Q: What surface does this antibody Fv cover on cold shock-like protein 7.0 from Actinomycetes?

A: It covers several strands and their adjoining loops, where exposed aromatic rings lie among polar and acidic side chains. All structures and binding effects here are computed, so experiments might show something different.

Q: The target sequence is: MTSDPNAIASAKQRHGHVEWFNQASGFGFIAPDGDGPSVFVHHSEIAGSGFRTLDDGELVTYDLDLTTHPPQARNVHKNTRTRRTRAEIT

The starting design is: VH: QVQLVQSGAEVKKPGSSVKVSCKASGGNFSDAYISWVRQAPGQGLEYLGYIRVRSGNTKYNEKFKGRVTITADKSTSTAYMELSSLRSEDTAVYYCARGITLGDEDDDNDYWGQGTMVTVSS VL: DVVMTQSPLSLPVTLGQPASISCRSSQSLRLSPDITALYWFQQRPGQSPRRLIYKVSNRSSGVPDRFSGSGSGTDFTLKISRVEAEDVGVYYCMQFLYNHATFGQGTKLEIK

Folding the sequences together gives this model.
Amino acid sequence: MTSDPNAIASAKQRHGHVEWFNQASGFGFIAPDGDGPSVFVHHSEIAGSGFRTLDDGELVTYDLDLTTHPPQARNVHKNTRTRRTRAEIT
Amino acid sequence: QVQLVQSGAEVKKPGSSVKVSCKASGGNFSDAYISWVRQAPGQGLEYLGYIRVRSGNTKYNEKFKGRVTITADKSTSTAYMELSSLRSEDTAVYYCARGITLGDEDDDNDYWGQGTMVTVSS
Amino acid sequence: DVVMTQSPLSLPVTLGQPASISCRSSQSLRLSPDITALYWFQQRPGQSPRRLIYKVSNRSSGVPDRFSGSGSGTDFTLKISRVEAEDVGVYYCMQFLYNHATFGQGTKLEIK
């Protein structure tokens, strides 16, 4: 029962946006929705079949891994609706 | 080689605002994180925040909540820090810097402006 | 906020002798197995700061090898193996744990 690895890795699903992500180094920070400290994200946790990167300001969902100190983002999913920019609209 | 050159010293009255510029030369400004750090006379360093130039995204020290604004102009390779509602305790040397965040620490070196003295007095 | 505490705050050293500066954080600075967000800066009299060490132990380009950083978790040390006259100044540790920096109080190094 307590040996289920999904129980350990699956903290409460959270929502936030990317503060920044360094694509060369493969890590960055997520600002959680609401109050809370920025959450570290490593590229290995980014879901998807394409490039494992994030864009600044991008909306994401993630699991907050409470087994690490400090807590880290796991299973990061991009919002399927691309964040619109002024250049993309105009 | 990156160089950061800041605007000159300012003398301000309480309640006013100051805007310090930081012109970069060399390197790729769009890739930069530009941080602002201040130092009151005889005191230590205090981090104010940064801008990621490429995106315009900022993060500020919560102590300054709403009083600090950091911007960048890619066309002139210049970053700005504006501090509003000035108080006497805002008297300090203000530095801009590149290469001191986690996002850009792996750059070969850090680079600092020469500092801008801001004096707030009545 | 993550509190950074330096010791000593004043460090008189005989020229040519070693120096050691301690920095303690109020919580672990380890973000991942290979990323610990601890930095050391030097500020010589009348000058802007400069980064000496990033991620605990990595020297910035142009920093002499007499400077070394070590530590883990919450306890970190900057060492100067043989102090030279140009090493006079104030040394700061800094953390960047939550995408926000705080500095230690500074350690003033002087030649006695």
């Amino acid at each position: 029962m307590t040996s289920d690895p999904n129980a350990i890795a699956s903290a409460k699903q959270r929502h936030g946006h990317v503060e920044w992500f360094n694509q060369a180094s493969g890590f960055g920070f997520i600002a959680p929705d609401g109050d809370g400290p920025s959450v570290f994200v490593h590229h290995s946790e980014i879901a998807g079949s394409g490039f494992r990167t994030l864009d600044d300001g991008e909306l994401v969902t993630y699991d907050l891994d409470l087994t690490t100190h400090p807590p880290q983002a796991r299973n990061v999913h991009k919002n399927t609706r691309t964040r619109r920019t002024r250049a993309e609209i105009t | 080689q990156v160089q950061l050159v800041q605007s000159g010293a300012e003398v301000k009255k309480p309640g006013s605002s100051v805007k310090v510029s930081c012109k970069a030369s060399g390197g790729n400004f769009s890739d930069a994180y530009i941080s602002w750090v201040r130092q009151a006379p005889g005191q230590g360093l205090e981090y104010l925040g940064y801008i990621r130039v490429r995106s315009g995204n900022t993060k500020y020290n919560e102590k300054f909540k709403g009083r600090v604004t950091i911007t960048a102009d890619k066309s002139t390779s210049t970053a700005y820090m504006e501090l509003s509602s000035l108080r006497s305790e805002d008297t300090a040397v203000y530095y801009c810097a590149r290469g001191i965040t986690l996002g850009d620490e792996d750059d070969d070196n850090d680079y600092w402006g020469q500092g801008t003295m801001v004096t707030v007095s009545s | 906020d993550v509190v950074m505490t330096q010791s000593p705050l004043s460090l008189p050293v005989t020229l040519g002798q070693p120096a050691s500066i301690s920095c303690r954080s109020s919580q672990s600075l380890r973000l991942s197995p290979d990323i610990t967000a601890l930095y050391w800066f030097q500020q010589r009299p009348g000058q802007s700061p400069r980064r000496l060490i990033y991620k605990v132990s990595n020297r910035s380009s142009g920093v002499p090898d007499r400077f070394s950083g070590s530590g883990s978790g919450t306890d970190f040390t900057l060492k100067i193996s043989r102090v030279e006259a140009e090493d006079v100044g104030v040394y700061y540790c800094m953390q960047f744990l939550y995408n926000h920096a705080t500095f230690g109080q500074g350690t003033k190094l002087e030649i006695k």

Numbering runs sequentially along each chain. What does VL p.Asn99Thr do?

A: In CDR-L3, Asn99 hydrogen-bonds to target Glu19 and Trp20 and rests against Trp20 and Phe29. Predicted affinity falls sharply with this mutation. No reliable pose emerges, but threonine may be too short to replace the amide's bonds.

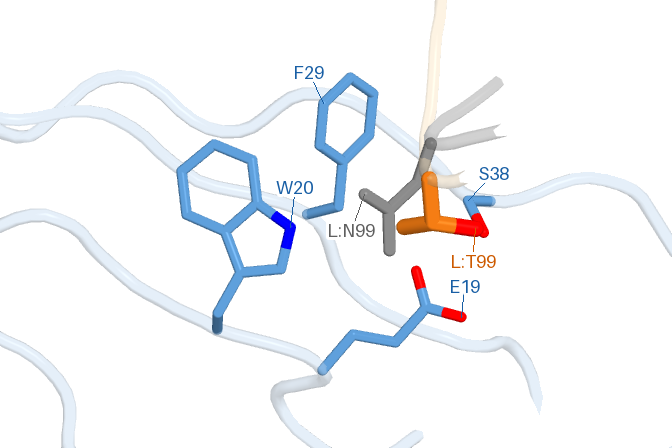
VL p.Asn99Thr is overlaid on the earlier pose, with the old side chain gray, the new one orange, and target Glu19, Trp20, Phe29 and Ser38 blue. In every panel, a dashed line is a polar contact in that particular model; the text counts only contacts that most of the models share.

Q: What about VH p.Tyr50Trp?

A: Tyr50 in CDR-H2 lies against target Trp20 and hydrogen-bonds to it. Computed binding is about unchanged, so tyrosine stays. Tryptophan keeps the packing without the bond, its larger ring perhaps compensating.

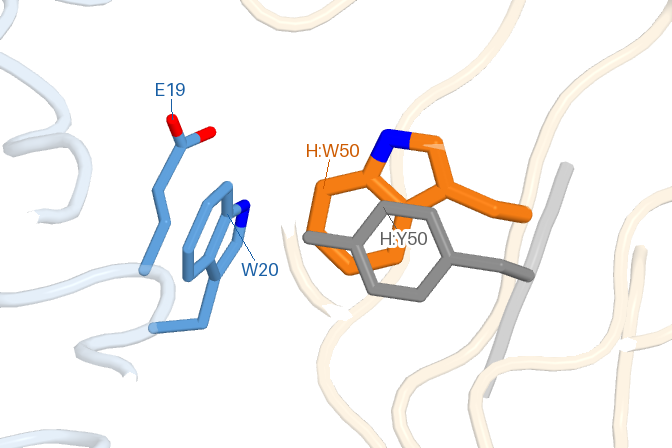
VH p.Tyr50Trp is shown beside target Glu19 and Trp20.

Q: And VH p.Leu102Gly?

A: This CDR-H3 leucine nestles against target Trp20, Phe27 and Phe29. The modelled interaction gets much weaker. The pose is uncertain, but removing the side chain probably leaves those rings uncovered.

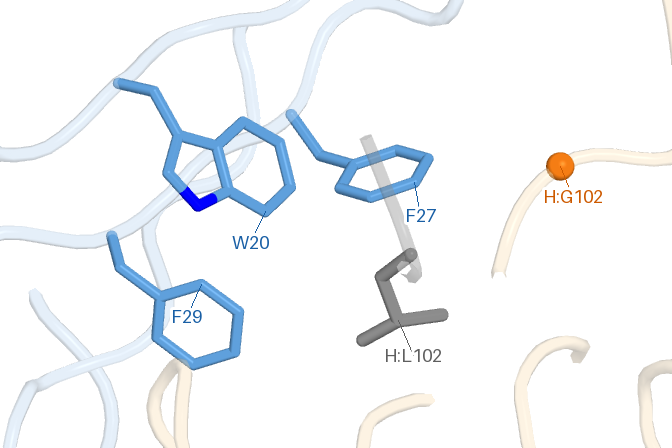
VH p.Leu102Gly is overlaid near target Trp20, Phe27 and Phe29.

Q: How does VL p.Leu31Asn fare?

A: Leu31 in CDR-L1 contacts target Phe29, Phe40 and Pro70, while its backbone hydrogen-bonds to Gln72. Computed binding goes down steeply. There is no dependable pose, though a polar amide likely suits this hydrophobic patch poorly.

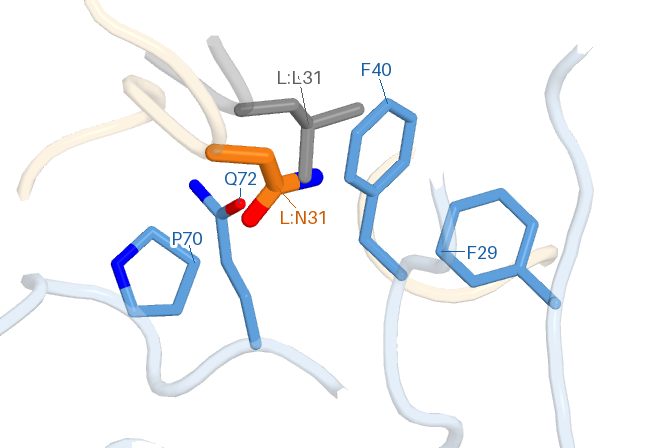
VL p.Leu31Asn is overlaid near target Phe29, Phe40, Pro70 and Gln72.

Q: What happens with VH p.Ser55Ala + p.Asn57Glu?

A: Both CDR-H2 residues make hydrogen bonds, Ser55 to target Asp56 and Asn57 to the backbone of target Glu19. This design is predicted to bind far more weakly and cannot be placed confidently. Lost bonds or added charge near target acids could be responsible, and neither mutation can be singled out.

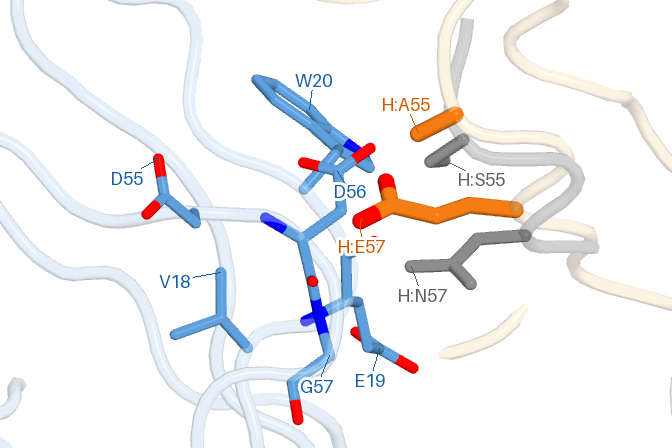
VH p.Ser55Ala + p.Asn57Glu is overlaid near target Val18, Glu19, Trp20 and Asp56.

Q: What about VL p.Asn99Pro?

A: This replaces the amide bonded to target Glu19 and Trp20, and is predicted to impair binding. The pose is unclear. Proline and threonine both lack that amide, suggesting that it matters.

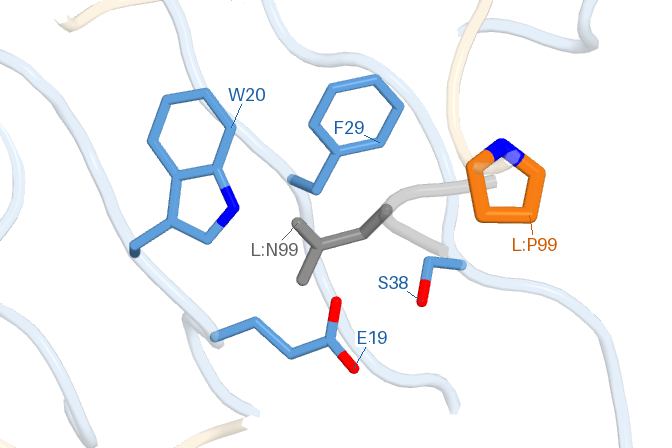
VL p.Asn99Pro appears with target Glu19, Trp20, Phe29 and Ser38.

Q: And VH p.Tyr50Val + p.Ser55Gly?

A: Tyr50 touches and hydrogen-bonds to target Trp20, as Ser55 does to target Asp56. Predicted affinity falls, leaving the start as the best design so far. No trustworthy pose results; losing the ring, either hydroxyl, or all of them may contribute.

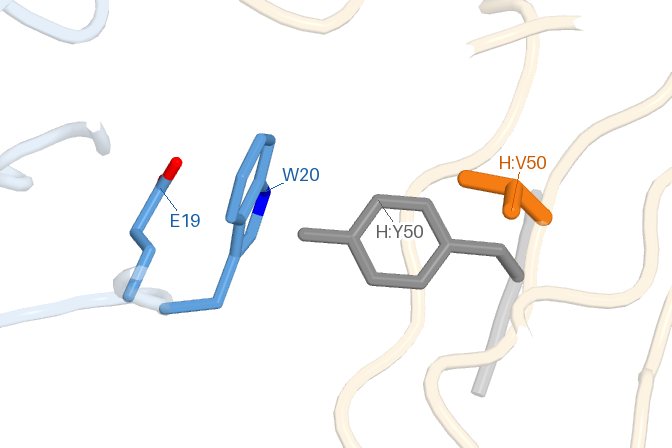
VH p.Tyr50Val is shown beside target Glu19 and Trp20.

Q: What does VL p.Phe96Glu do?

A: Phe96 in CDR-L3 only grazes target Phe29. Computed binding goes up, making this the best design so far, and Glu96 is carried forward. The glutamate has no lasting target contact, and VH Tyr50 loses its packing against target Trp20, so the contacts do not explain the gain.

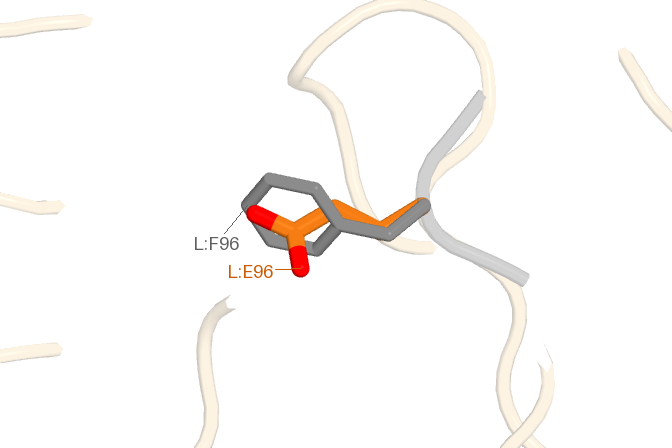
VL p.Phe96Glu is shown with no target residue close enough to draw.

Q: What if VH p.Asp107Glu is added?

A: Asp107 in CDR-H3 has no persistent contact with the target. Predicted affinity holds about level, and the mutation is not kept. Glutamate finds no partner either, which may be why.

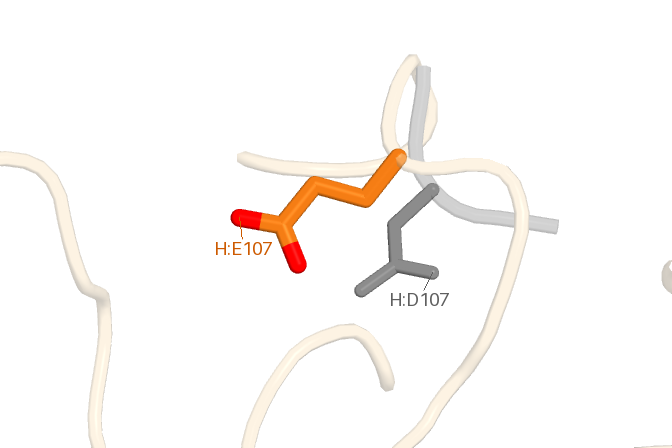
VH p.Asp107Glu appears with no target residue in drawing range.

Q: How about VH p.Gly103Leu + VL p.Leu31Val?

A: In the best design so far, Gly103 in CDR-H3 brushes target Trp20 and Asn22, while Leu31 sits against target Phe29 and Phe40. Computed binding goes down a long way, with no convincing pose. Leucine might crowd the glycine site, or valine might fall short of the rings.

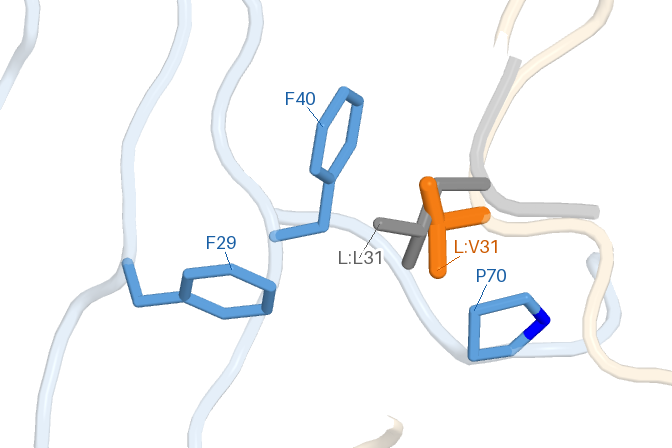
VL p.Leu31Val is overlaid near target Phe29, Phe40 and Pro70.

Q: And VH p.Arg52Glu + p.Glu105Met?

A: Arg52 in CDR-H2 forms a salt bridge with target Asp56, and Glu105 in CDR-H3 lightly touches target Asn22 and Phe27. The modelled interaction gets weaker. Glu52 now sits against the like-charged Asp56, Met105 holds no contact, and VH Asn57 loses its bond to the target Glu19 backbone. Repulsion is a plausible cause, though the two mutations are not separated.

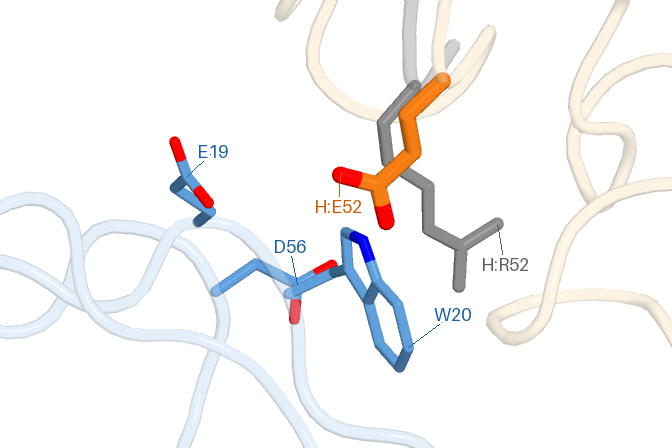
VH p.Arg52Glu is shown with target Glu19, Trp20 and Asp56.

Q: What does VL p.Arg30Met change?

A: Arg30 in CDR-L1 skims target His69 and Pro70. Computed binding stays much the same, and arginine remains. Methionine touches the same pair just as lightly, suggesting a peripheral position.

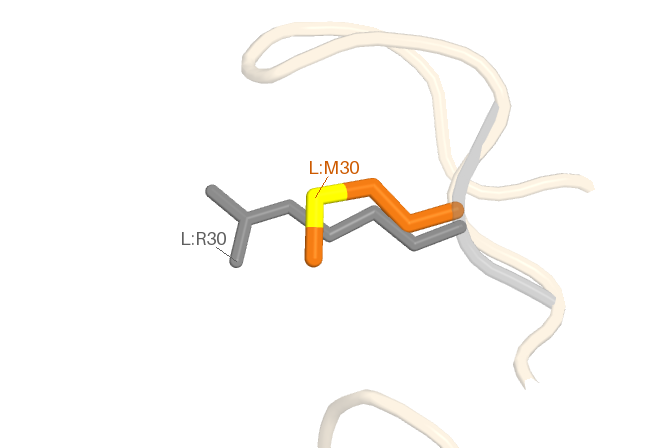
VL p.Arg30Met appears with no target residue near enough to draw.

Q: What about VH p.Tyr33Met + p.Asp107Glu?

A: Tyr33 in CDR-H1 leans on target Trp20, while Asp107 has no regular target partner. Predicted affinity rises greatly, and both mutations join the best design so far.

Met33 only grazes Trp20, and Glu107 hydrogen-bonds to target Ser25. VH Tyr50 and Arg52 now pack against Trp20, and the VH Leu102 backbone bonds to target Asn22. Flexible methionine may let its neighbours settle closer. Since p.Asp107Glu alone is neutral, the gain probably needs Met33, by itself or together with Glu107.

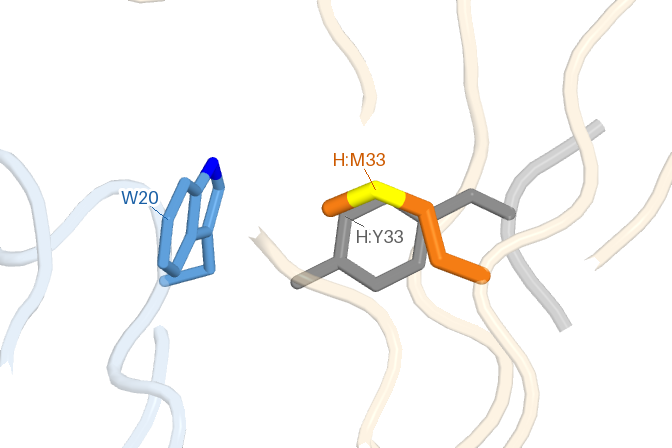
VH p.Tyr33Met is shown beside target Trp20.

Q: How does VH p.Gly103Arg + VL p.Leu97Arg fare?

A: Gly103 lightly contacts target Trp20 and Asn22, and Leu97 in CDR-L3 rests on target Pro70. The pair is predicted to impair binding severely, and its placement is uncertain. Both designs that enlarge Gly103 suffer, hinting at limited room, but each also replaces a contacting leucine.

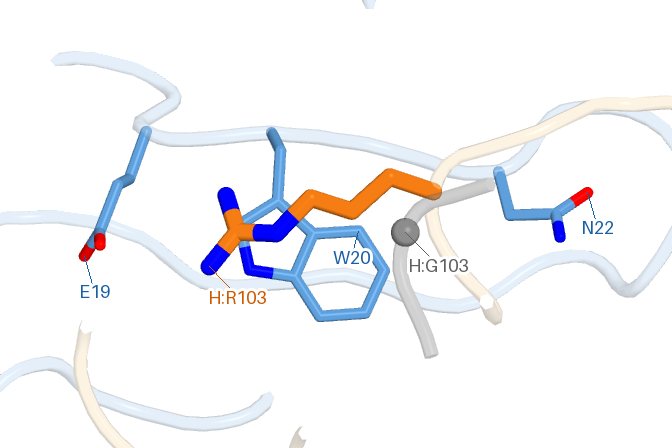
VH p.Gly103Arg is overlaid near target Glu19, Trp20 and Asn22.

Q: And VH p.Tyr50Trp in this background?

A: Here Tyr50 lies against target Trp20. The design is predicted to bind more weakly, so tyrosine stays. Tryptophan still touches Trp20, leaving the loss unexplained by contacts. Because the same mutation is neutral in the starting design, the altered surroundings may accommodate a larger ring less well.

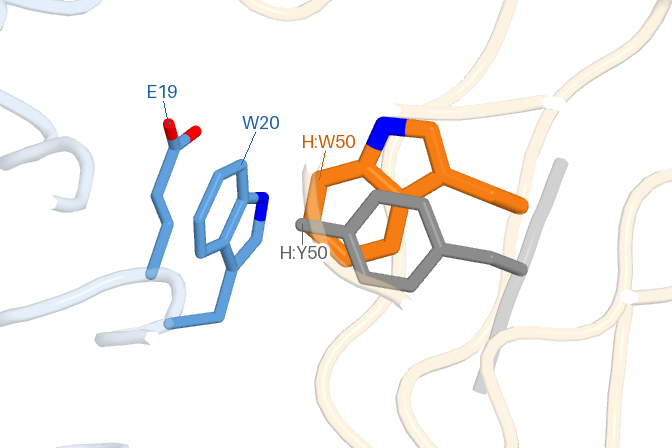
VH p.Tyr50Trp appears beside target Glu19 and Trp20.

Q: Where does that leave the ranking?

A: The best overall carries VH p.Tyr33Met + p.Asp107Glu and VL p.Phe96Glu. It is predicted to bind far more tightly than the start, with moderate confidence in its interface.

Its sequence is: VH: QVQLVQSGAEVKKPGSSVKVSCKASGGNFSDAMISWVRQAPGQGLEYLGYIRVRSGNTKYNEKFKGRVTITADKSTSTAYMELSSLRSEDTAVYYCARGITLGDEDEDNDYWGQGTMVTVSS VL: DVVMTQSPLSLPVTLGQPASISCRSSQSLRLSPDITALYWFQQRPGQSPRRLIYKVSNRSSGVPDRFSGSGSGTDFTLKISRVEAEDVGVYYCMQELYNHATFGQGTKLEIK

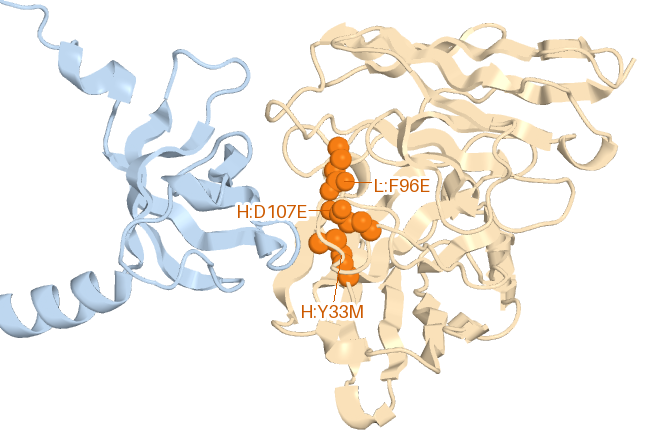
The whole complex shows the target in pale blue, the binder in pale orange, and side chains that differ from the start as orange spheres.

Q: What does this target want from a binder?

A: The predictions favor hydrophobic cover for target Trp20, Phe27, Phe29 and Phe40, especially leucines at VH 102 and VL 31, with the VL Asn99 amide bonding to target Glu19 and Trp20. Around Trp20 they favor tyrosine at VH 50 and methionine at VH 33, the latter paired with VH Glu107 reaching target Ser25. Glutamate is preferred to phenylalanine at VL 96, for unclear reasons.

The target's acids have positive or hydrogen-bonding partners: VH Arg52 and Ser55 for Asp56, and VH Lys59 and Asn57 for Glu19 and its backbone.

The predictions argue against making the key leucines tiny or polar, or removing the VL Asn99 amide. More tentatively, since only paired mutations support this, they disfavor acids at VH 52 and 57 and bulk at VH 103.